The starting design was a nanobody (VHH) set against a CdiI immunity protein domain-containing protein from Frankia, which it met with all three CDR loops and part of its framework.

Target sequence: MSRWTFRRDEDQNLEVTSPPLDRNTEAAVLDFLESDVGPYSPDIARYVRRWQRVRAGELDAALGNGTVQEIEGDRVLLESLYEQWESVYFTIAEFEELLDDYAAFLDSRRRPDAEG

Starting binder sequence: EVQLLESGGGLVQPGGSLRLSCAASGFTIIDYVMSWVRQAPGKGPEWVSGILPHDDRTYYAASVKGRFTISRDNSKNTLYLQMNSLRAEDTAVYYCARKDYGNQSYGELPRGQGTLVTVSS

The predicted pose of the binder on its target:
């Protein structure tokens, strides 16, 4: 069940088109996906492997260049490393849906044909 | 010019302790995620521990948690790894690494030349 939809604008900036998010949560998600996951299908695949190590208890957290993702109890804490937005909590299910839906978005992207 | 110089490695018996140091120059370590990464002979790089910029929080791989402690001294611009209760499987070259770039594998981060830790009975 997809909860997250995305698009890229004319400048190739990522946007979350669903669900509606407050400004802080939107900033957090976009920073996480752009800074610490990446724009291509191999990027999300590599991130998911790292996330599974966090889930298995092999790592305390996934540390990125701009964000940290760690499990606190039954929730995922997403934090800015540079105080660019206030920390956001997700349920584990919500966070993993974000990853799955982003992966599906990246897989569904095809170069447009030369004509419509 | 960014430089990272690791030291403190050596030969130690199982159960022993070592303290690794990483002297940084060309940047201020408190401004970055700093990590220790190790590479055992014939294996790929393995992230060991990390410390957040401007924050006391530290993170560990489960294989070392409770035995290793990452820290830094900002006045000396130096990162440390205190390693206690060492085991044969801790044998590796240890690198200090600065996290600069997006979703890169830990073996691709800017890092120093490494310091060898050998744990042998």
């Amino acid at each position: 069940m997809s909860r997250w939809t995305f698009r890229r604008d004319e400048d190739q900036n990522l946007e979350v088109t669903s669900p509606p998010l407050d400004r802080n949560t939107e900033a957090a998600v976009l920073d996480f996906l752009e800074s610490d996951v990446g724009p291509y299908s191999p990027d999300i695949a590599r991130y998911v492997r790292r996330w599974q190590r966090v889930r298995a208890g092999e790592l305390d957290a996934a540390l990125g260049n701009g964000t940290v993702q760690e499990i606190e109890g039954d929730r995922v804490l997403l934090e800015s490393l540079y105080e660019q937005w206030e920390s956001v909590y997700f349920t584990i299910a919500e966070f993993e849906e974000l990853l799955d839906d982003y992966a599906a978005f990246l897989d569904s992207r095809r170069r447009p044909d030369a004509e419509g | 010019e960014v430089q990272l110089l690791e030291s403190g490695g050596g030969l130690v018996q199982p159960g022993g302790s070592l303290r690794l140091s990483c002297a940084a120059s060309g940047f201020t370590i408190i401004d970055y995620v700093m990590s220790w990464v190790r590479q055992a002979p014939g294996k790929g790089p393995e992230w060991v521990s990390g410390i957040l910029p401007h924050d006391d929080r530290t993170y560990y791989a489960a294989s070392v948690k409770g035995r290793f402690t990452i820290s830094r001294d900002n006045s000396k611009n130096t990162l440390y790894l205190q390693m206690n209760s060492l085991r044969a499987e801790d044998t590796a070259v240890y690198y200090c690494a600065r996290k600069d770039y997006g979703n890169q594998s830990y073996g691709e981060l800017p890092r120093g030349q490494g310091t060898l830790v050998t744990v042998s009975s």

Residues are numbered sequentially along each chain, without an antibody numbering scheme. Binder Val33, Leu52 and Pro53 gathered around target Leu81, while binder Arg57 formed salt bridges with target Glu70 and Glu79. Framework residues Trp47, Tyr60, Ala62 and Lys65 lay along the target loop from Glu58 to Asp60, and CDR3 reached target Asn65. All structures and binding effects described here were computed, and none was tested by experiment. Each mutant was compared with its parent, the best design at that point.

## Mutant 1: positions 59 and 101

Binder Tyr59 was changed to Met and Tyr101 to Phe. Tyr59, in CDR2, had rested against target Asp60, Ala61 and Leu63 and hydrogen-bonded to Glu70, while Tyr101, in CDR3, grazed target Asn65. I read the prediction as a loss for binding. The mutant could not be placed reliably. Losing the hydrogen bond to Glu70 was a plausible cause, but the two changes were not separated.

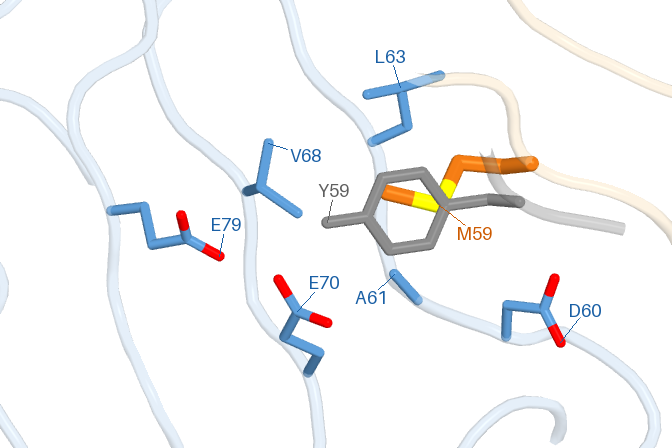
Tyr59 to Met, with the old side chain in gray, the new in orange, and target residues including Asp60, Leu63 and Glu70 in blue. Throughout, dashed lines are the polar contacts of just the one model drawn; some don't hold up in repeat predictions, and the text doesn't count them.

## Mutant 2: position 109

Binder Leu109, a CDR3 residue without lasting target contact, was changed to Asn. Following this change, predicted binding was enhanced, and the mutant became the parent. Asn109 only brushed target Asn65, but binder Tyr101 gained a hydrogen bond to target Asp31 as other contacts shifted. The benefit may therefore have come indirectly, from a resettling of CDR3.

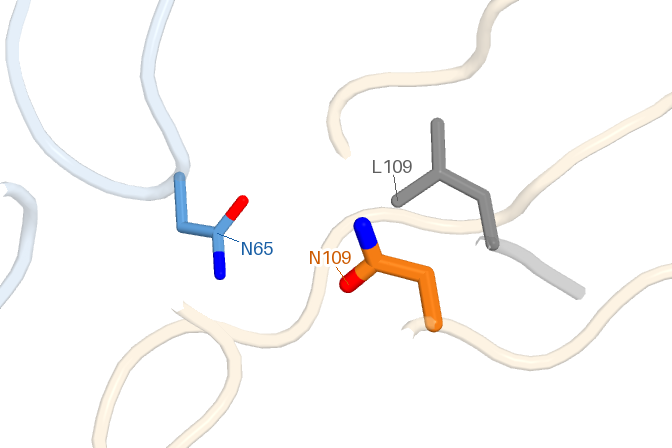
Leu109 to Asn beside target Asn65.

## Mutant 3: positions 57 and 107

Binder Arg57, which paired with target Glu79, was changed to Asn, and Gly107, which had no steady partner, to Arg. In the modelled complex, the combination was strongly affinity-reducing. No dependable pose emerged. Either the missing salt bridge or a bulky residue replacing a flexible CDR3 glycine could have been responsible.

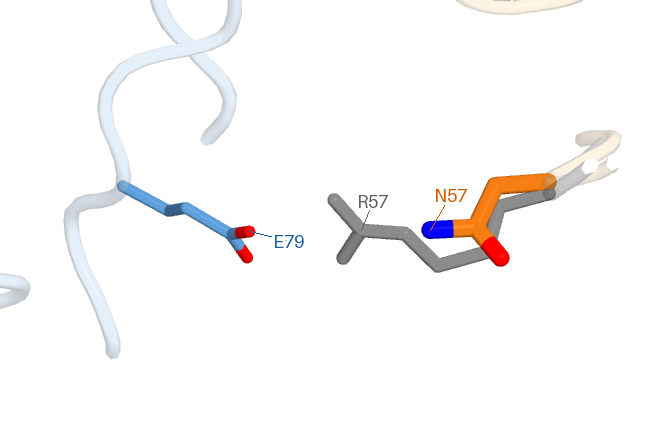
Arg57 to Asn near target Glu79, with the mutant laid onto the parent's pose.

## Mutant 4: position 101

Binder Tyr101 was changed to Lys. It had hydrogen-bonded to target Asp31 and lain among Ser35, Asn65, Gly66, Tyr82 and Gln84. The mutant was expected to bind less avidly than the parent. Lys101 touched only target Asn65, and binder Tyr59 lost its hydrogen bond to target Glu70. In this parent, the flexible lysine apparently could not replace the ring's broad contact.

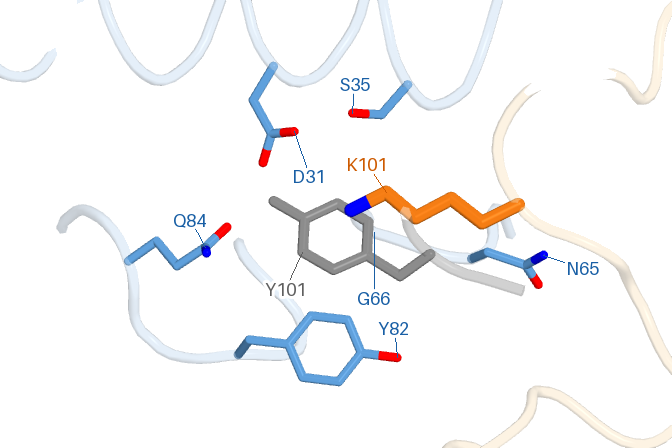
Tyr101 to Lys among target Asp31, Asn65, Tyr82 and Gln84.

## Mutant 5: position 99

Binder Lys99, in CDR3, was changed to His. It had leaned on target Asn65, with its positive charge close to that of target Arg50. Predicted binding improved greatly, and His99 was carried forward. The histidine met target Leu63 and Asn65 and hydrogen-bonded to the Gly64 backbone. A compact, largely neutral ring probably relieved the repulsion while fitting this loop more closely.

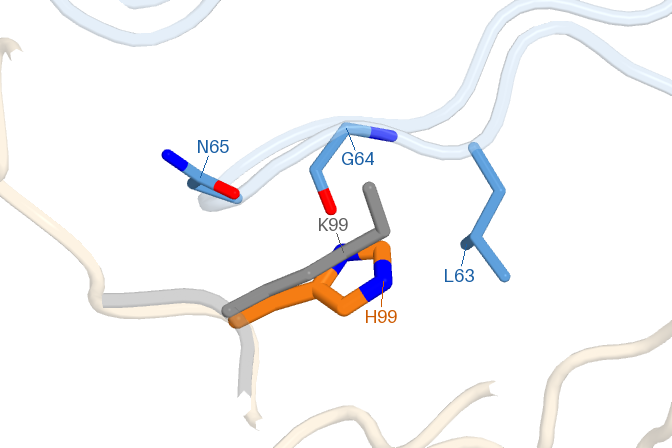
Lys99 to His against target Leu63, Gly64 and Asn65.

## Mutant 6: position 100

Binder Asp100, which shared a backbone hydrogen bond with target Asn65, was changed to Tyr. Against the target, this form was predicted to perform worse than the parent. Tyr100 made only glancing contact with Asn65, and binder Tyr106 left target Asp43. The larger side chain may have pushed the CDR3 backbone out of bonding position.

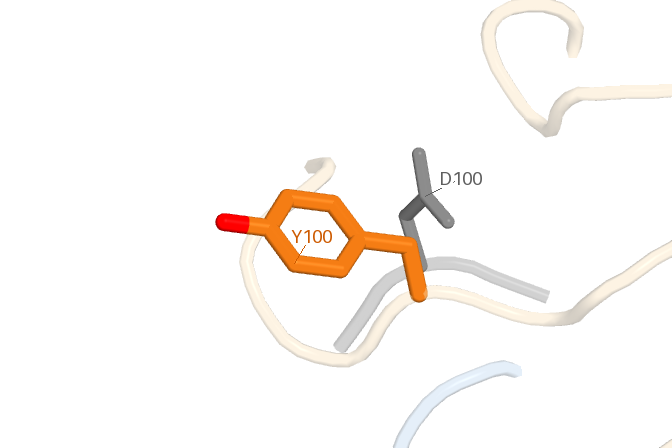
Asp100 to Tyr, with no target residue near enough to be drawn.

## Mutant 7: position 101

Tyr101 to Lys was tried again, now in the binder carrying His99. The tyrosine had bonded to target Asp31 and touched Ser35, Gly66, Tyr82 and Gln84. As I read the prediction, the change was immaterial to binding, and the parent was kept. Lys101 retained only target Tyr82, so the contacts did not explain why it was tolerated here.

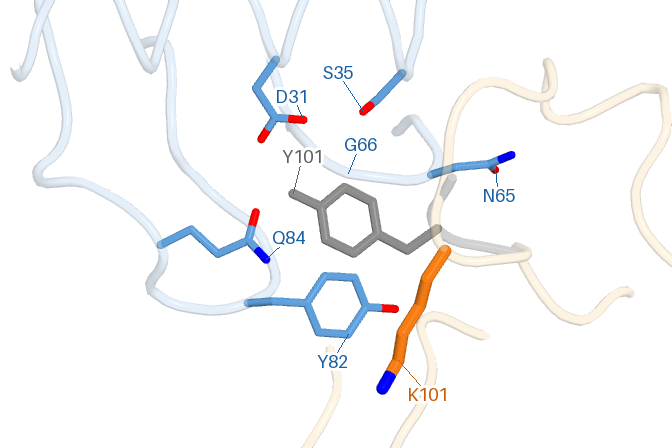
Tyr101 to Lys near target Asp31, Gly66 and Tyr82.

## Mutant 8: position 106

Binder Tyr106, which lay across target Val37, Gly38, Pro39 and Asp43, was changed to Pro. Afterwards, computed binding was essentially unaltered, and the change was not kept. Pro106 had no persistent partner, suggesting that the tyrosine's contacts had added little.

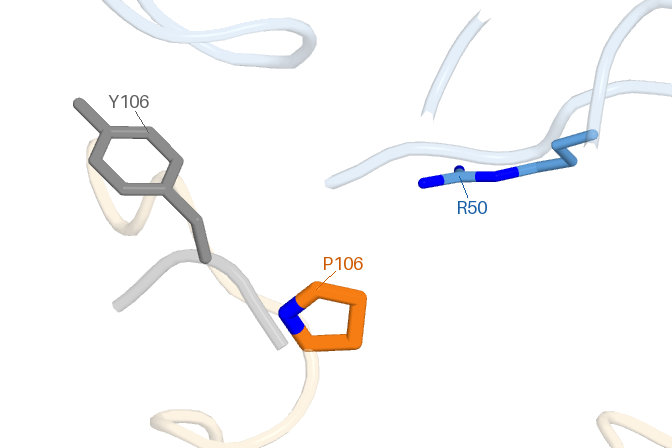
Tyr106 to Pro with target Arg50, the parent laid onto the mutant's pose.

## Mutant 9: position 108

Binder Glu108, which made no regular contact with the target, was changed to Gly. The change was affinity-neutral in the modelled complex and was set aside. Gly108 likewise found no partner, and binder Tyr106 slipped off target Val37 and Gly38. This stretch of CDR3 seemed peripheral to binding.

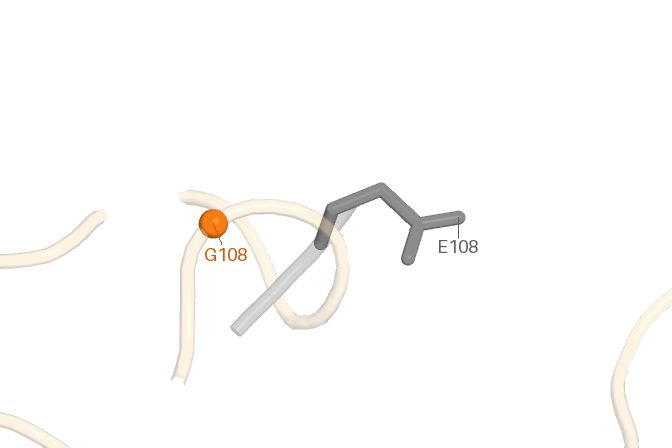
Glu108 to Gly, with no target residue close enough to appear.

## Mutant 10: position 104

Binder Gln104, hydrogen-bonded to the backbone of target Glu34, was changed to His. The mutant was expected to bind about as avidly as the parent, which was retained. His104 made no sustained contact. The lost bond was perhaps worth little, as is common where water can take a partner's place.

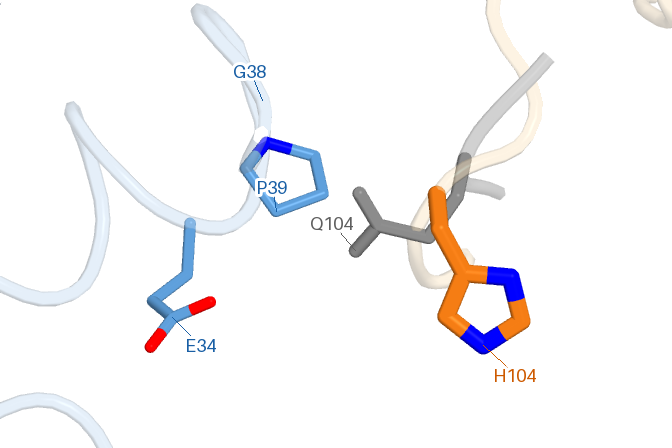
Gln104 to His near target Glu34, Gly38 and Pro39.

## Mutant 11: position 59

Binder Tyr59 was changed to Arg. Its ring had covered target Asp60, Ala61, Leu63 and Val68, with a hydrogen bond to Glu70. Predicted binding suffered severely. Arg59 formed a salt bridge with Glu70 but lost Leu63 and Val68, suggesting that a charge pair was a poor substitute for the tyrosine ring's particular fit.

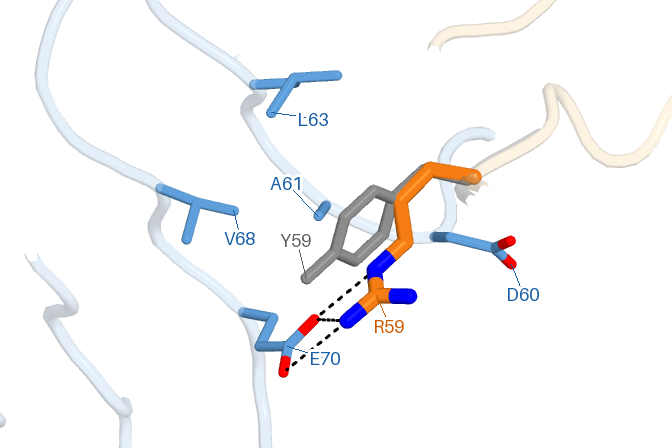
Tyr59 to Arg among target Leu63, Val68 and Glu70.

## Mutant 12: position 33

Binder Val33, in CDR1, was changed to Lys. It had nestled against target Leu63 and Leu81 and shared a backbone hydrogen bond with Tyr82. This form was predicted to perform far worse than the parent, and its position on the target was uncertain. A long, charged side chain was probably hard to accommodate beside the two leucines.

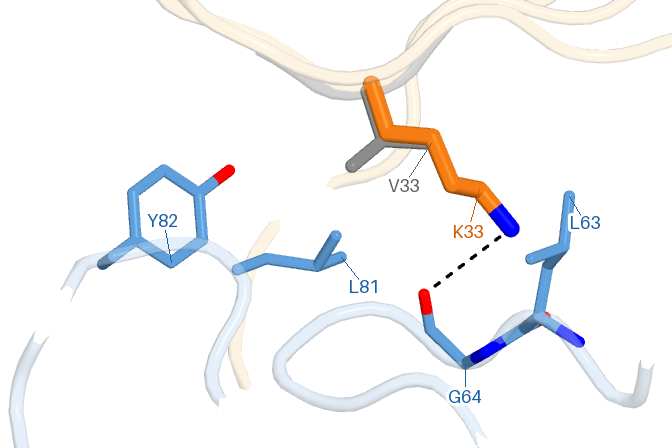
Val33 to Lys beside target Leu63, Leu81 and Tyr82.

## Mutant 13: position 59

Binder Tyr59, still against target Asp60, Ala61, Leu63 and Val68 and bonded to Glu70, was changed to Trp. I took the prediction as a large loss for binding. Trp59 preserved all those contacts, although binder Tyr106 lost target Val37 and Asp43. The contacts offered no clear explanation, but the larger ring may have strained the fit.

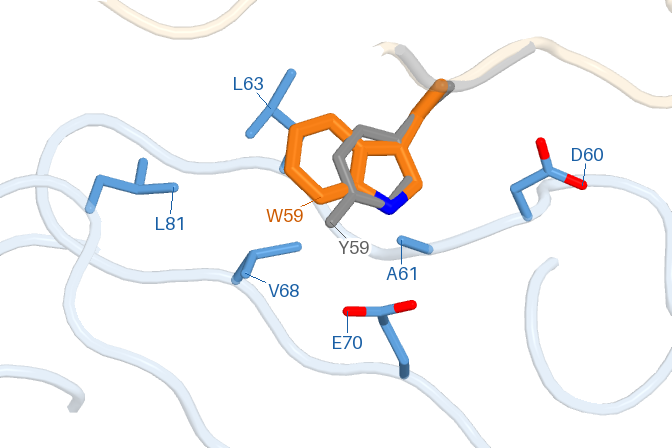
Tyr59 to Trp among target Leu63, Val68, Glu70 and Leu81.

## Mutant 14: positions 101 and 104

Binder Tyr101 was changed to Lys and Gln104 to His. They had hydrogen-bonded to target Asp31 and the Glu34 backbone, respectively. Following both changes, predicted binding was about the same, and neither was kept. Lys101 formed a salt bridge with target Asp31 and a hydrogen bond to Gln84. His104 held the Glu34 bond and reached target Val37, Gly38, Pro39 and Arg46, while binder Tyr106 lost much of its contact. Gains and losses may have cancelled.

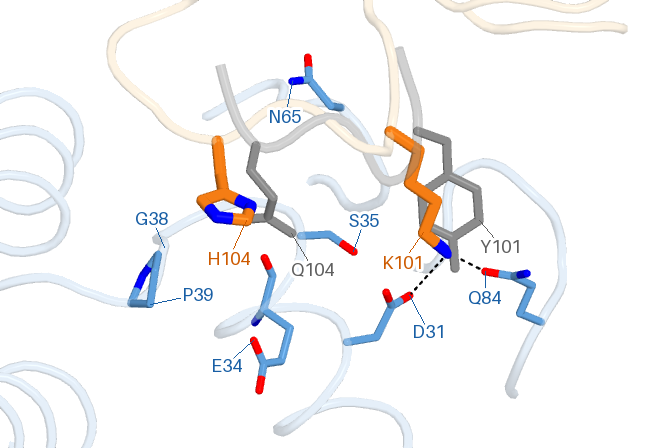
Tyr101 to Lys and Gln104 to His with target Asp31, Glu34, Pro39 and Gln84.

## Mutant 15: position 101

Binder Tyr101, bonded to target Asp31 and surrounded by Ser35, Gly66, Tyr82 and Gln84, was changed to Gly. In the modelled complex, this change sharply reduced affinity. Gly101 only skimmed target Asn65 and Tyr82. The site apparently needed a side chain long enough to reach across it.

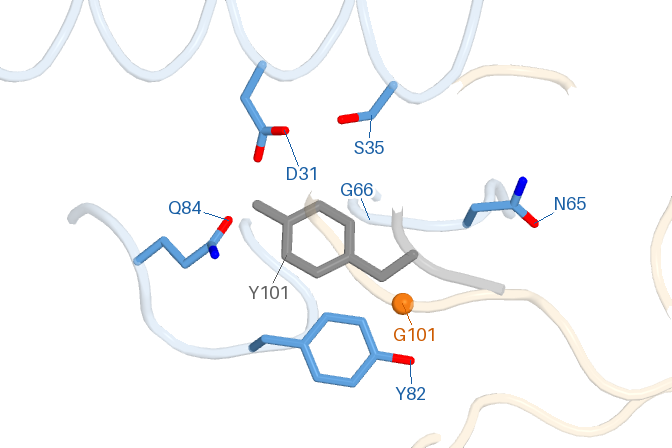
Tyr101 to Gly among target Asp31, Asn65, Tyr82 and Gln84.

## Mutant 16: positions 33 and 101

Binder Val33 was changed to Ala and Tyr101 to Lys. The valine had sat against target Leu63 and Leu81, and the tyrosine between target Asp31 and Tyr82. The mutant was expected to bind more avidly than the parent, and both changes were kept. Ala33 retained target Leu63, while binder Pro53 gained contact with target Leu81. Lys101 formed a salt bridge with target Asp31, hydrogen-bonded to Gln84 and touched Gly66 and Tyr82. Because Lys101 alone had been neutral in this parent, the gain probably depended on Ala33, whether by itself or by letting the lysine settle against its partners.

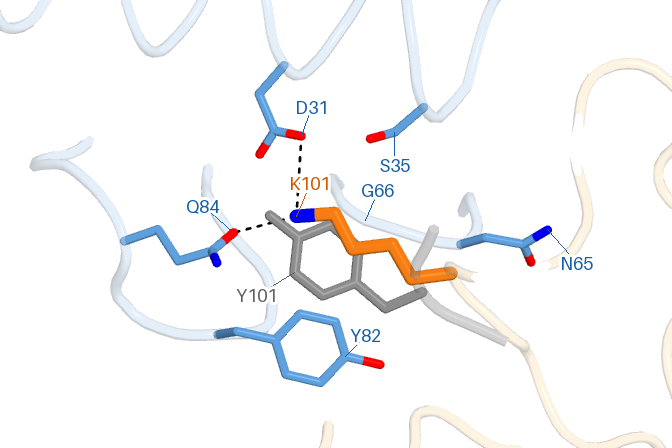
Tyr101 to Lys among target Asp31, Gly66, Tyr82 and Gln84.

## The final design and the target's preferences

Mutant 16 was the best design overall, carrying Val33 to Ala, Lys99 to His, Tyr101 to Lys and Leu109 to Asn. It was predicted to bind far better than the starting design, and its interface was modelled with confidence.

Final binder sequence: EVQLLESGGGLVQPGGSLRLSCAASGFTIIDYAMSWVRQAPGKGPEWVSGILPHDDRTYYAASVKGRFTISRDNSKNTLYLQMNSLRAEDTAVYYCARHDKGNQSYGENPRGQGTLVTVSS

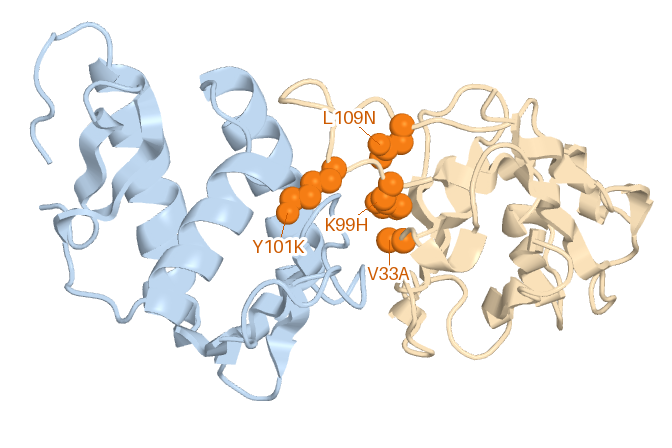
The whole final complex, with the target in pale blue, the binder in pale orange and the side chains that differ from the start as orange spheres.

The predictions favored a polar grip on target Gly64 and Asn65, made by hydrogen bonds from binder His99, Asn109 and the Asp100 backbone. They disfavored lysine at binder position 99, close to target Arg50, and a bulky tyrosine at 100. Binder position 101 called for a long side chain able to bond to target Asp31, either tyrosine or, once His99 was present, lysine, but not glycine. Positions 104, 106 and 108 tolerated the changes tried without gaining from them.

Beside target Leu63, the predictions favored a small nonpolar residue at binder position 33 and strongly disfavored lysine. Tyrosine suited binder position 59, where it combined packing with a hydrogen bond to target Glu70, and neither arginine nor tryptophan could replace it. The salt bridge from binder Arg57 to target Glu79 and the framework contacts along target Glu58 to Asp60 remained in the final design and seemed worth preserving, although their separate contributions were never isolated.